Side-chain changes in a nanobody against a Brevibacillus DNA-entry nuclease

The target is a DNA-entry nuclease from Brevibacillus, possibly just one domain of it: MMFHPDFHPNQGKPFSDEETAYLCKFYATDTLKSLSLALGRLEKSLEYRIKYLKKKALFDYYRAKWDRQMNA

The starting nanobody, numbered sequentially along its chain, is: QVQLQESGGGLVQPGGSLRLSCAASGLTFLPAVMGWFRQAPGKEREFVAMINRFTGYTDYADSVKGRFTISRDNGKNTVYLQMDSLKPEDTAVYYCAAMRRYTDLLPPPGEYDSWGQGTQVTVSS

Folding the sequences together gives this model.
Amino acid sequence: MMFHPDFHPNQGKPFSDEETAYLCKFYATDTLKSLSLALGRLEKSLEYRIKYLKKKALFDYYRAKWDRQMNA
Amino acid sequence: QVQLQESGGGLVQPGGSLRLSCAASGLTFLPAVMGWFRQAPGKEREFVAMINRFTGYTDYADSVKGRFTISRDNGKNTVYLQMDSLKPEDTAVYYCAAMRRYTDLLPPPGEYDSWGQGTQVTVSS
Repeated sequence: MMFHPDFHPNQGKPFSDEETAYLCKFYATDTLKSLSLALGRLEKSLEYRIKYLKKKALFDYYRAKWDRQMNA
Repeated sequence: QVQLQESGGGLVQPGGSLRLSCAASGLTFLPAVMGWFRQAPGKEREFVAMINRFTGYTDYADSVKGRFTISRDNGKNTVYLQMDSLKPEDTAVYYCAAMRRYTDLLPPPGEYDSWGQGTQVTVSS
């Protein structure tokens, strides 16, 4: 989906820890379309974020961070 | 589990205003969606308003559009419902609700996984 300011209000903004944790936690269970809706960012930007986090070995860290913060 | 506590209900005259608050606790990360529902005696619980916490997207029931405004405080774990131009038909118990995941633009009530205890709003002369 092409950029649209009404659907992608966060596109181009830095990812917060909270957004990153949400993305990593639900990446395996939610479609990129749903994640794009939730975070207000292009699907491609989410894919690049995931690729970056996996390259830096941070994906599992953020996925686990969501569990520690939401399931306390 | 997130704990939700409503406040701000009360008795008000028609045309008056109230501001409801819902505080979320027990979490460092807040749910993706927070919203308000209401239930009048003998009626089904109905959707009032919702906000996507990441994007600021809001939606309202047709019956409250233009009169109610949902908002959130980024510095606090609180969501507000500003209710203006209140009518007797707005009399109900108002419930705060939360949804961990946001996957539908218009989520059905069953998608909300946390609920508050409710706060009474009464609009009467």

All structures and binding effects here are model predictions, and experiments might show something different.

The first variant is L30K + F54K. The nanobody's L30, in CDR1, hydrogen-bonds through its backbone to the target's E18, while F54, in CDR2, lies against the target's E18, E19, Y22, A38 and L39 and makes a backbone hydrogen bond to N10. The pair is predicted to weaken binding severely, and the model cannot place the nanobody with confidence. Lysine might seem a good match for nearby glutamates, but at position 54 it probably cannot cover the nonpolar surface that a ring does. Either replacement could contribute to the loss.

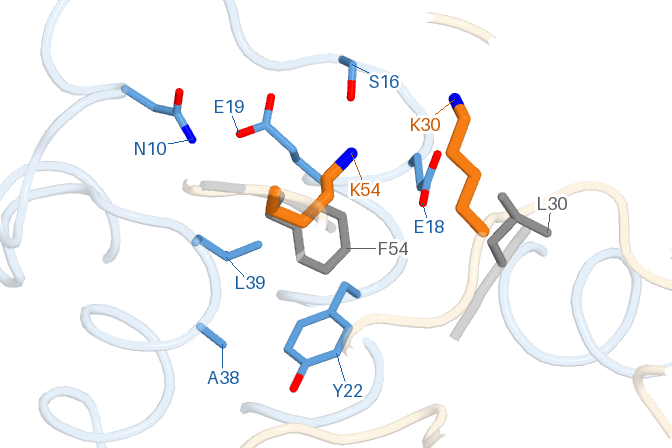
L30K + F54K near the target's N10, E18, E19, Y22 and L39, with old side chains in gray, new ones in orange and target residues in blue. Here and below, any dashes link polar atoms that lie close in one sampled model; the description keeps to bonds found in a majority of the models.

G26E + F54Y changes a CDR1 glycine that only brushes the target's Q69 and A72, and adds a hydroxyl to the ring beside the target's Y22 and L39. Predicted binding is essentially unchanged, so the starting design remains the parent, the best design so far and the basis of the next variant. The new glutamate finds no lasting partner. Y54 keeps the backbone bond to N10 and still rests on E18, Y22 and L39, though no longer on E19 or A38. This site appears to accept a different aromatic ring.

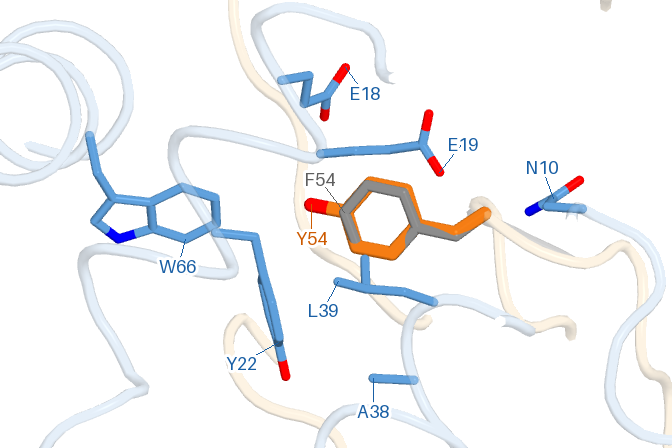
F54Y among the target's N10, E18, E19, Y22, A38 and L39.

In G26S + R101Y, the same glycine changes along with a CDR3 arginine that leans on the target's F26 and forms a salt bridge with its D30. This variant is predicted to diminish binding. Y101 lies against D30 and S34 but has no charge to pair with the aspartate, and the nanobody's R100 takes over both the salt bridge and the F26 contact. In CDR1, S26 only grazes the target's M70, while L27 and T28 lose hold of M70 and Q69, respectively. The rearrangement may rescue the charge pair at CDR1's expense.

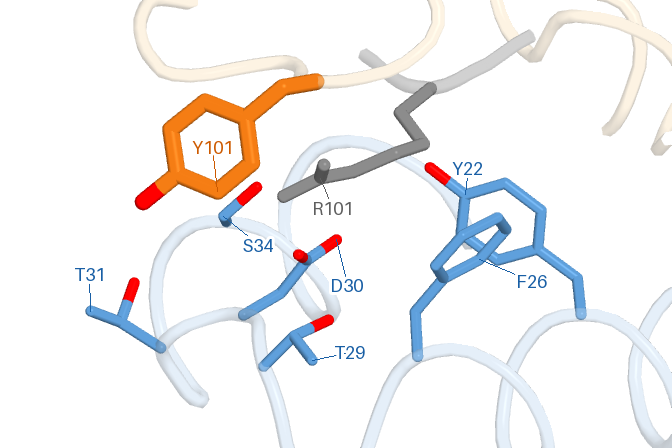
R101Y beside the target's F26, D30 and S34.

F29S removes a large CDR1 ring that touches the target's E18, A21, K65, W66 and Q69. The replacement is predicted to weaken binding. Serine reaches only W66, and the neighboring T28 and L30 lose their hydrogen bonds to the target's Q69 and E18. The likely problem is that a broad contact disappears with nothing to make up for it.

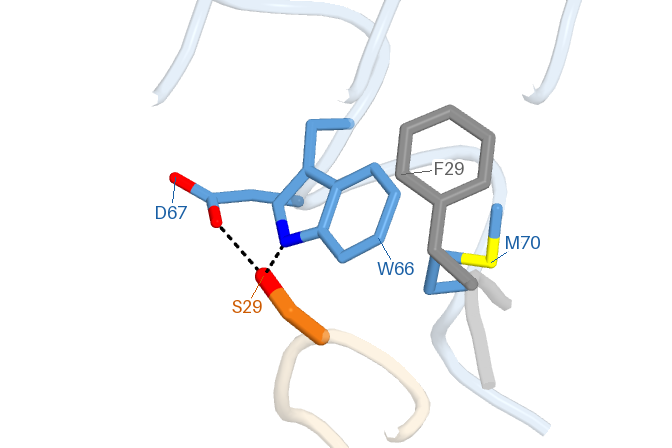
F29S near the target's W66, D67 and M70, with the parent laid onto the variant's pose.

Next comes T103N, at a CDR3 threonine that sits against the target's S34. Binding is predicted to weaken. The asparagine hardly reaches S34, which suggests that threonine's compact, branched shape fits this spot on the helix better than a longer polar amide does.

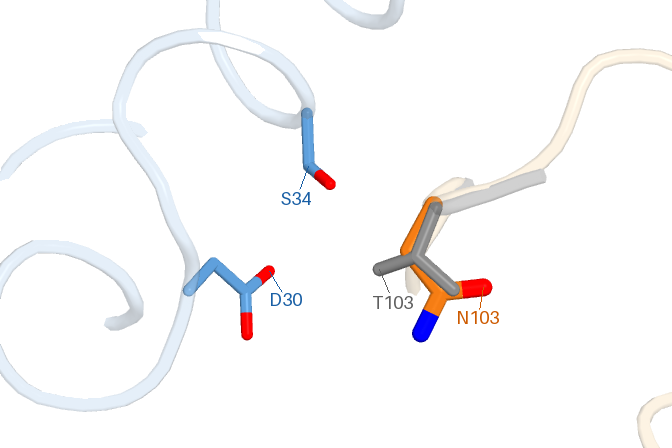
T103N next to the target's D30 and S34.

R53Y + F54N alters adjacent CDR2 residues, the arginine that forms a salt bridge with the target's E18 and the ring that spans its E18, E19, Y22, A38 and L39. The model predicts a large drop in binding and offers no reliable arrangement of the complex. A small polar asparagine is probably a poor substitute for the ring, although the charge at position 53 disappears at the same time and the effects cannot be separated.

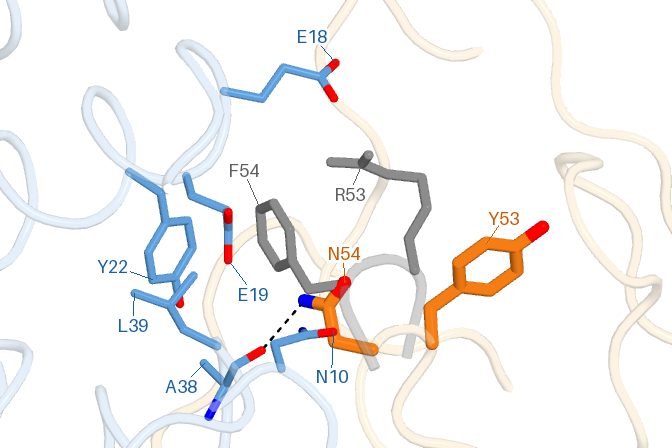
R53Y + F54N near the target's E18, E19, Y22, A38 and L39.

F54I + R101I puts isoleucine in place of both the ring beside the target's Y22 and L39 and the arginine paired with its D30. This is predicted to diminish binding sharply, again with no dependable placement of the nanobody. Isoleucine is hydrophobic, but it has neither a flat face nor a charge, so both loops may lose their grip at once.

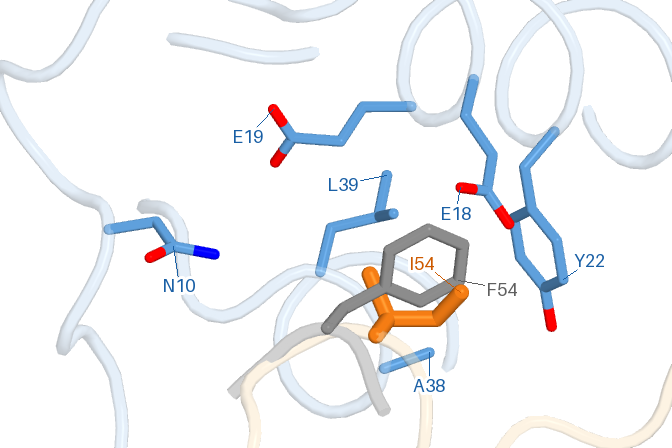
F54I with the target's N10, E18, Y22, A38 and L39.

F29G + R53G strips away two side chains, the CDR1 ring that reaches the target's W66 and Q69 and the CDR2 arginine that pairs with its E18. The variant is predicted to strengthen binding and becomes the parent. G29 makes a backbone-to-backbone hydrogen bond with Q69, while G53 has no persistent contact. The nanobody's T28 trades its earlier Q69 contacts for a backbone bond to that residue and a contact with A72, R100 gains the target's W66, and L30 loses its hydrogen bond to E18 but still touches it. Glycine's flexibility may let CDR1 settle along the target's backbone in a way that serine did not, though R53G could also be responsible for the gain.

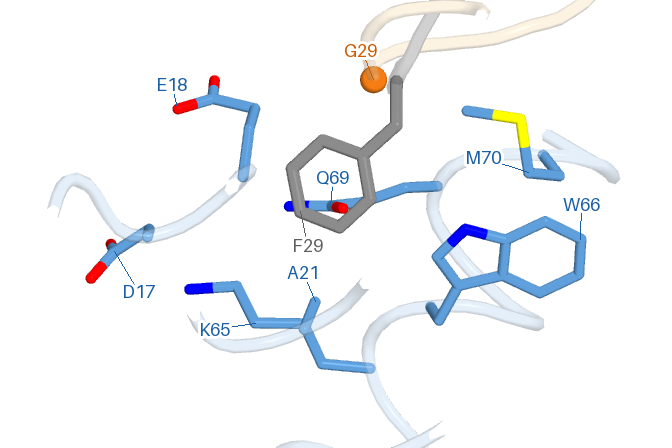
F29G near the target's E18, A21, K65, W66 and Q69.

F54L is tried alone, at a ring that in the new parent touches the target's E18, E19, Y22 and L39 and bonds through its backbone to N10. It is predicted to weaken binding greatly. Leucine keeps only E19 and L39, and the nanobody's L27 and T28 come away from the target's M70, Q69 and A72. New CDR3 contacts, from R101 to the target's T29 and from L105 to its L37, evidently do not compensate. Hydrophobicity alone seems insufficient at position 54, where the breadth of an aromatic ring is probably needed to reach Y22 and L39 together.

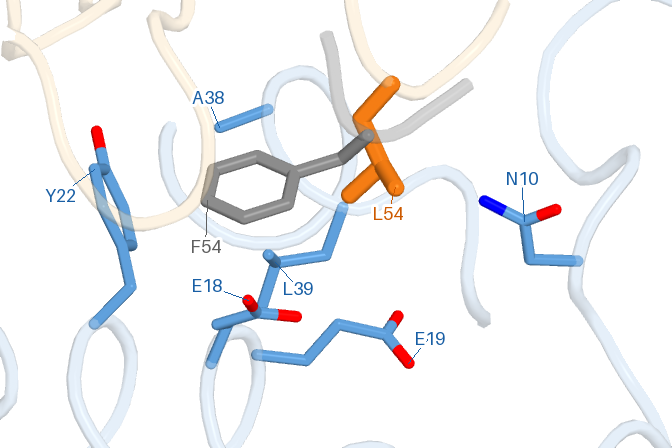
F54L among the target's N10, E18, E19, Y22 and L39.

L27T + R101Y replaces the CDR1 leucine resting on the target's M70 and the arginine that engages its F26 and D30. Together they are predicted to diminish binding drastically, and the complex is too uncertain to read contacts from. Threonine offers methionine less nonpolar surface and tyrosine cannot form the salt bridge, so either could be at fault.

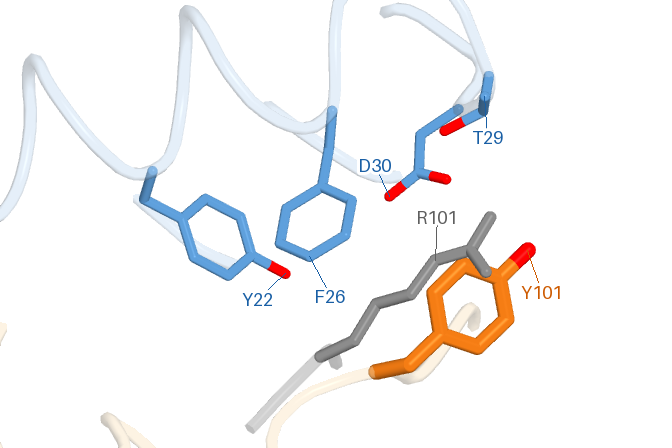
R101Y near the target's Y22, F26, T29 and D30, with the variant laid onto the parent's pose.

A32D + F54Y changes a CDR1 alanine and the CDR2 ring, both of which touch the target's Y22. Predicted binding falls steeply, and the model settles on no trustworthy binding mode. Since tyrosine at position 54 was tolerated earlier, albeit in a different parent, suspicion falls mainly on the aspartate. It would bring a negative charge up against an aromatic ring, not far from the target's acidic E18.

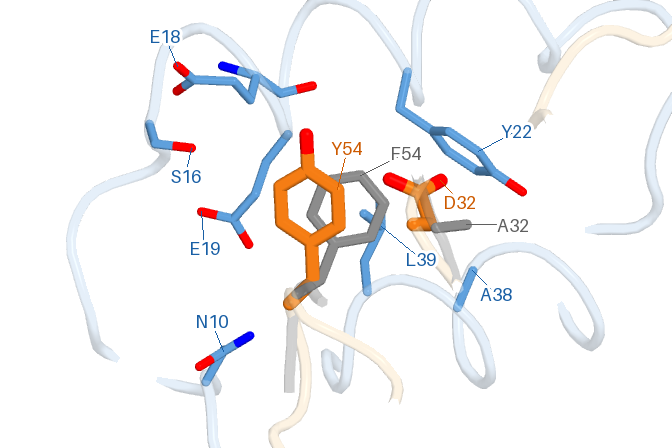
A32D + F54Y near the target's E18, E19, Y22 and L39, with the variant laid onto the parent's pose.

L30I moves the branch point of the CDR1 side chain that lies against the target's E18. This replacement is predicted to boost binding, and it is carried forward. Isoleucine touches the same glutamate, so the contacts do not explain the gain. Branching next to the backbone might help steady a loop that now has a glycine in the preceding position.

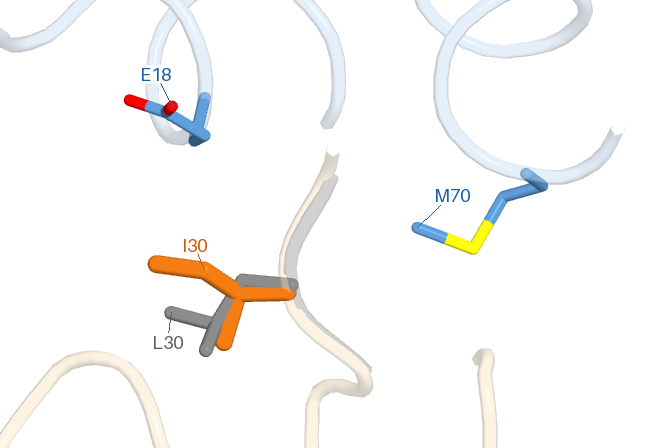
L30I with the target's E18 and M70.

P31I + D104E involves two residues at the edge of the interface, a CDR1 proline that skims the target's M70 and a CDR3 aspartate that skims its L37. The pair is predicted to strengthen binding, and both replacements join the parent. I31 has no regular contact with the target, and E104 still only brushes L37. An effect on loop shape is possible, but the contacts show no cause and neither replacement can be credited alone.

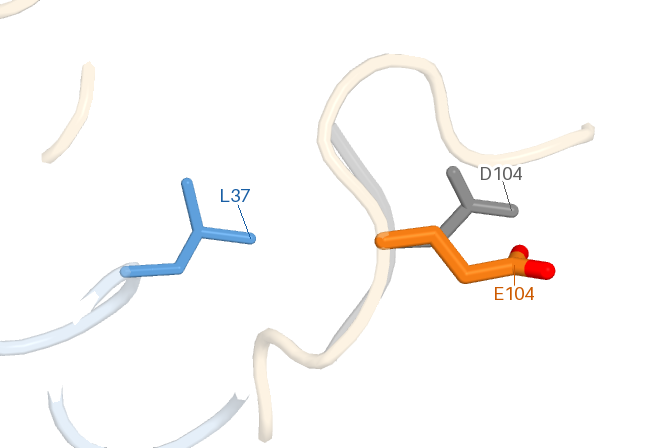
D104E beside the target's L37.

I30F + R100F introduces rings at the isoleucine next to the target's E18 and at the CDR3 arginine lying across its W66 and M70. The result is a much weaker predicted interaction. F30 spreads over E18, A21, W66, Q69 and M70, while F100 keeps only M70. Although the nanobody's L27 picks up a contact with Q69, its T28 and G29 both lose their backbone bonds to that residue. The added bulk may push CDR1 out of place, so that wider side-chain contact comes at the cost of backbone pairing.

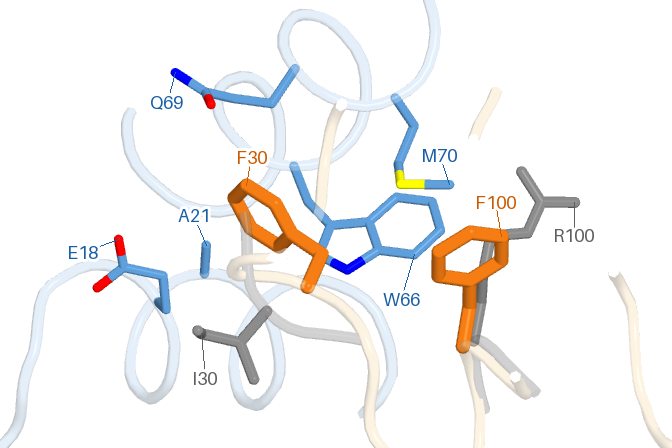
I30F + R100F among the target's E18, A21, W66, Q69 and M70.

T55S removes just a methyl group from a CDR2 threonine that touches the target's P9 and L39. Even so, it is predicted to weaken binding greatly. Serine stays against P9 but loses L39. The methyl probably fills a small nonpolar space against that leucine, which the neighboring F54 also uses.

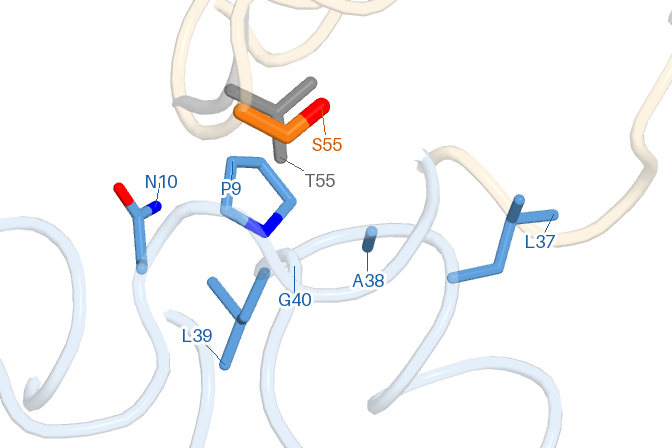
T55S near the target's P9, N10, A38 and L39.

G29N + T55F enlarges both the glycine whose backbone bonds to the target's Q69 and the threonine beside its P9 and L39. A large loss of binding is predicted, with no convincing model of the complex. Phenylalanine may be too big for the space threonine occupies, and asparagine may disturb the close approach of CDR1. This variant cannot distinguish between the two.

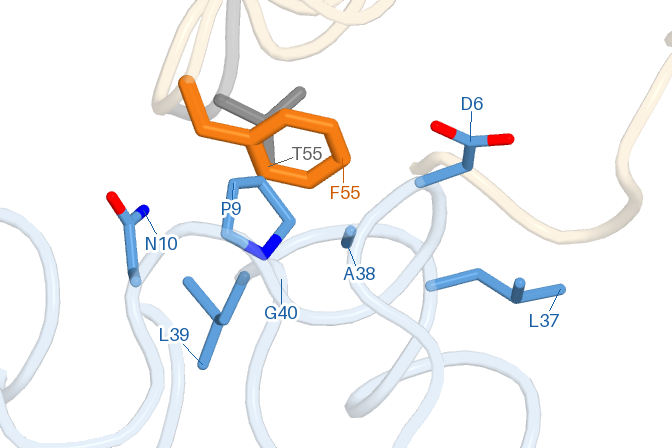
T55F near the target's P9, N10, L39 and G40.

R101F + L105F changes the arginine that meets the target's F26 and D30, along with a CDR3 leucine in marginal contact with its L37. The pair is predicted to diminish binding substantially. F101 lies against D30 and S34, and F105 reaches the target's F7. As with G26S + R101Y, the nanobody's R100 moves over to F26 and D30. Here it abandons W66 and M70, and Y102 loses its backbone bond to the target's Y22. The repeated shift suggests that D30 draws in a positive partner, even when that pulls an arginine away from other useful contacts.

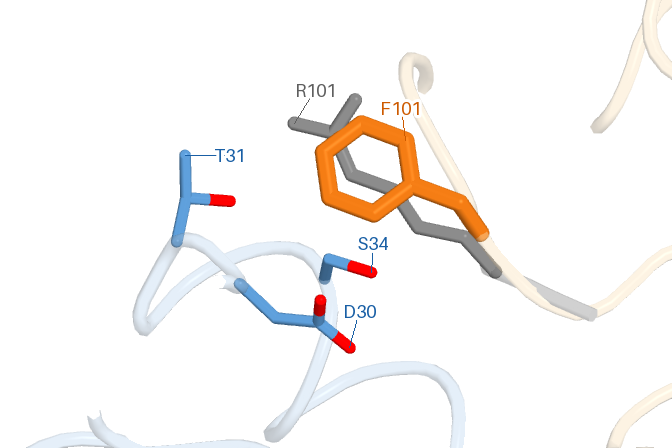
R101F beside the target's D30, T31 and S34, with the parent laid onto the variant's pose.

I30R places a positive charge at the CDR1 position that touches the target's E18. It is predicted to leave binding about where it was, and the parent keeps isoleucine. The arginine lies against E18 without forming a salt bridge, so opposite charges bring no evident reward here. Its tolerance also hints that F54K was the more damaging half of the first variant.

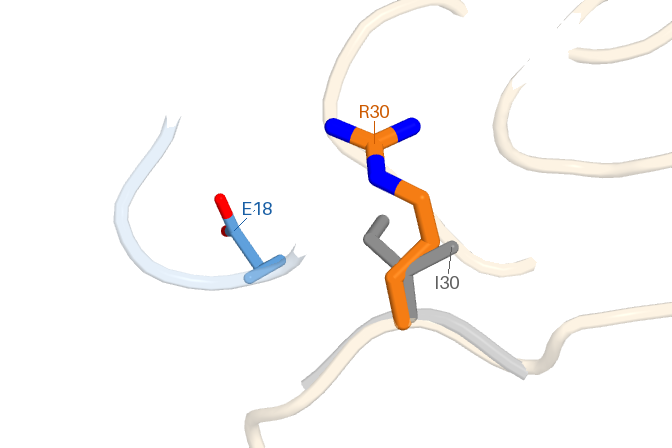
I30R next to the target's E18.

The best design overall carries F29G + L30I + P31I + R53G + D104E. It is predicted to bind much more strongly than the starting nanobody, and its interface is modelled with confidence.

Its sequence is: QVQLQESGGGLVQPGGSLRLSCAASGLTGIIAVMGWFRQAPGKEREFVAMINGFTGYTDYADSVKGRFTISRDNGKNTVYLQMDSLKPEDTAVYYCAAMRRYTELLPPPGEYDSWGQGTQVTVSS

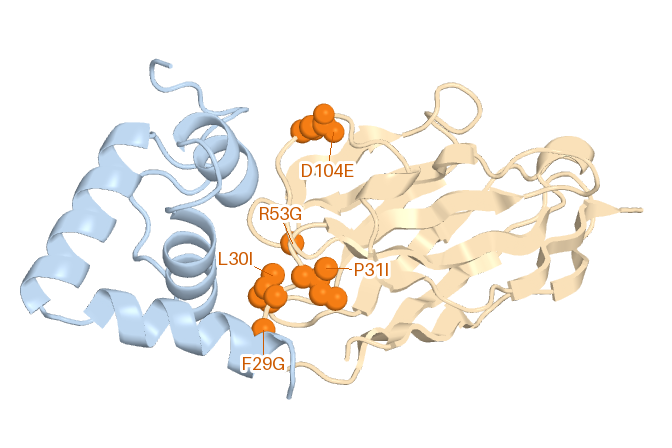
The final complex, with the target in pale blue, the nanobody in pale orange and the side chains that differ from the start as orange spheres.

For this target, the predictions favor an aromatic ring at nanobody position 54, spanning the target's E18, Y22 and L39, with threonine at 55 against P9 and L39. In CDR3 they favor arginine at 101 for the target's F26 and D30, arginine at 100 across W66 and M70, and threonine at 103 against S34, although the arginines were only ever replaced alongside other residues. The nanobody's N52 and Y102 also hold the target's A38 and Y22 through hydrogen bonds, but neither was varied.

In CDR1, the preferred arrangement runs the backbone along the target's Q69 and A72, with leucine at 27 on M70, glycine at 29 and isoleucine or arginine at 30. Glycine at 29 arrived together with the loss of the salt bridge from position 53, which appears dispensable in that setting. The predictions argue against a nonaromatic residue at 54, serine at 55 or 29 and asparagine at 103. Less directly, they warn against an acid at 32, an uncharged residue at 101 and extra bulk that crowds position 55 or breaks the backbone pairing of CDR1.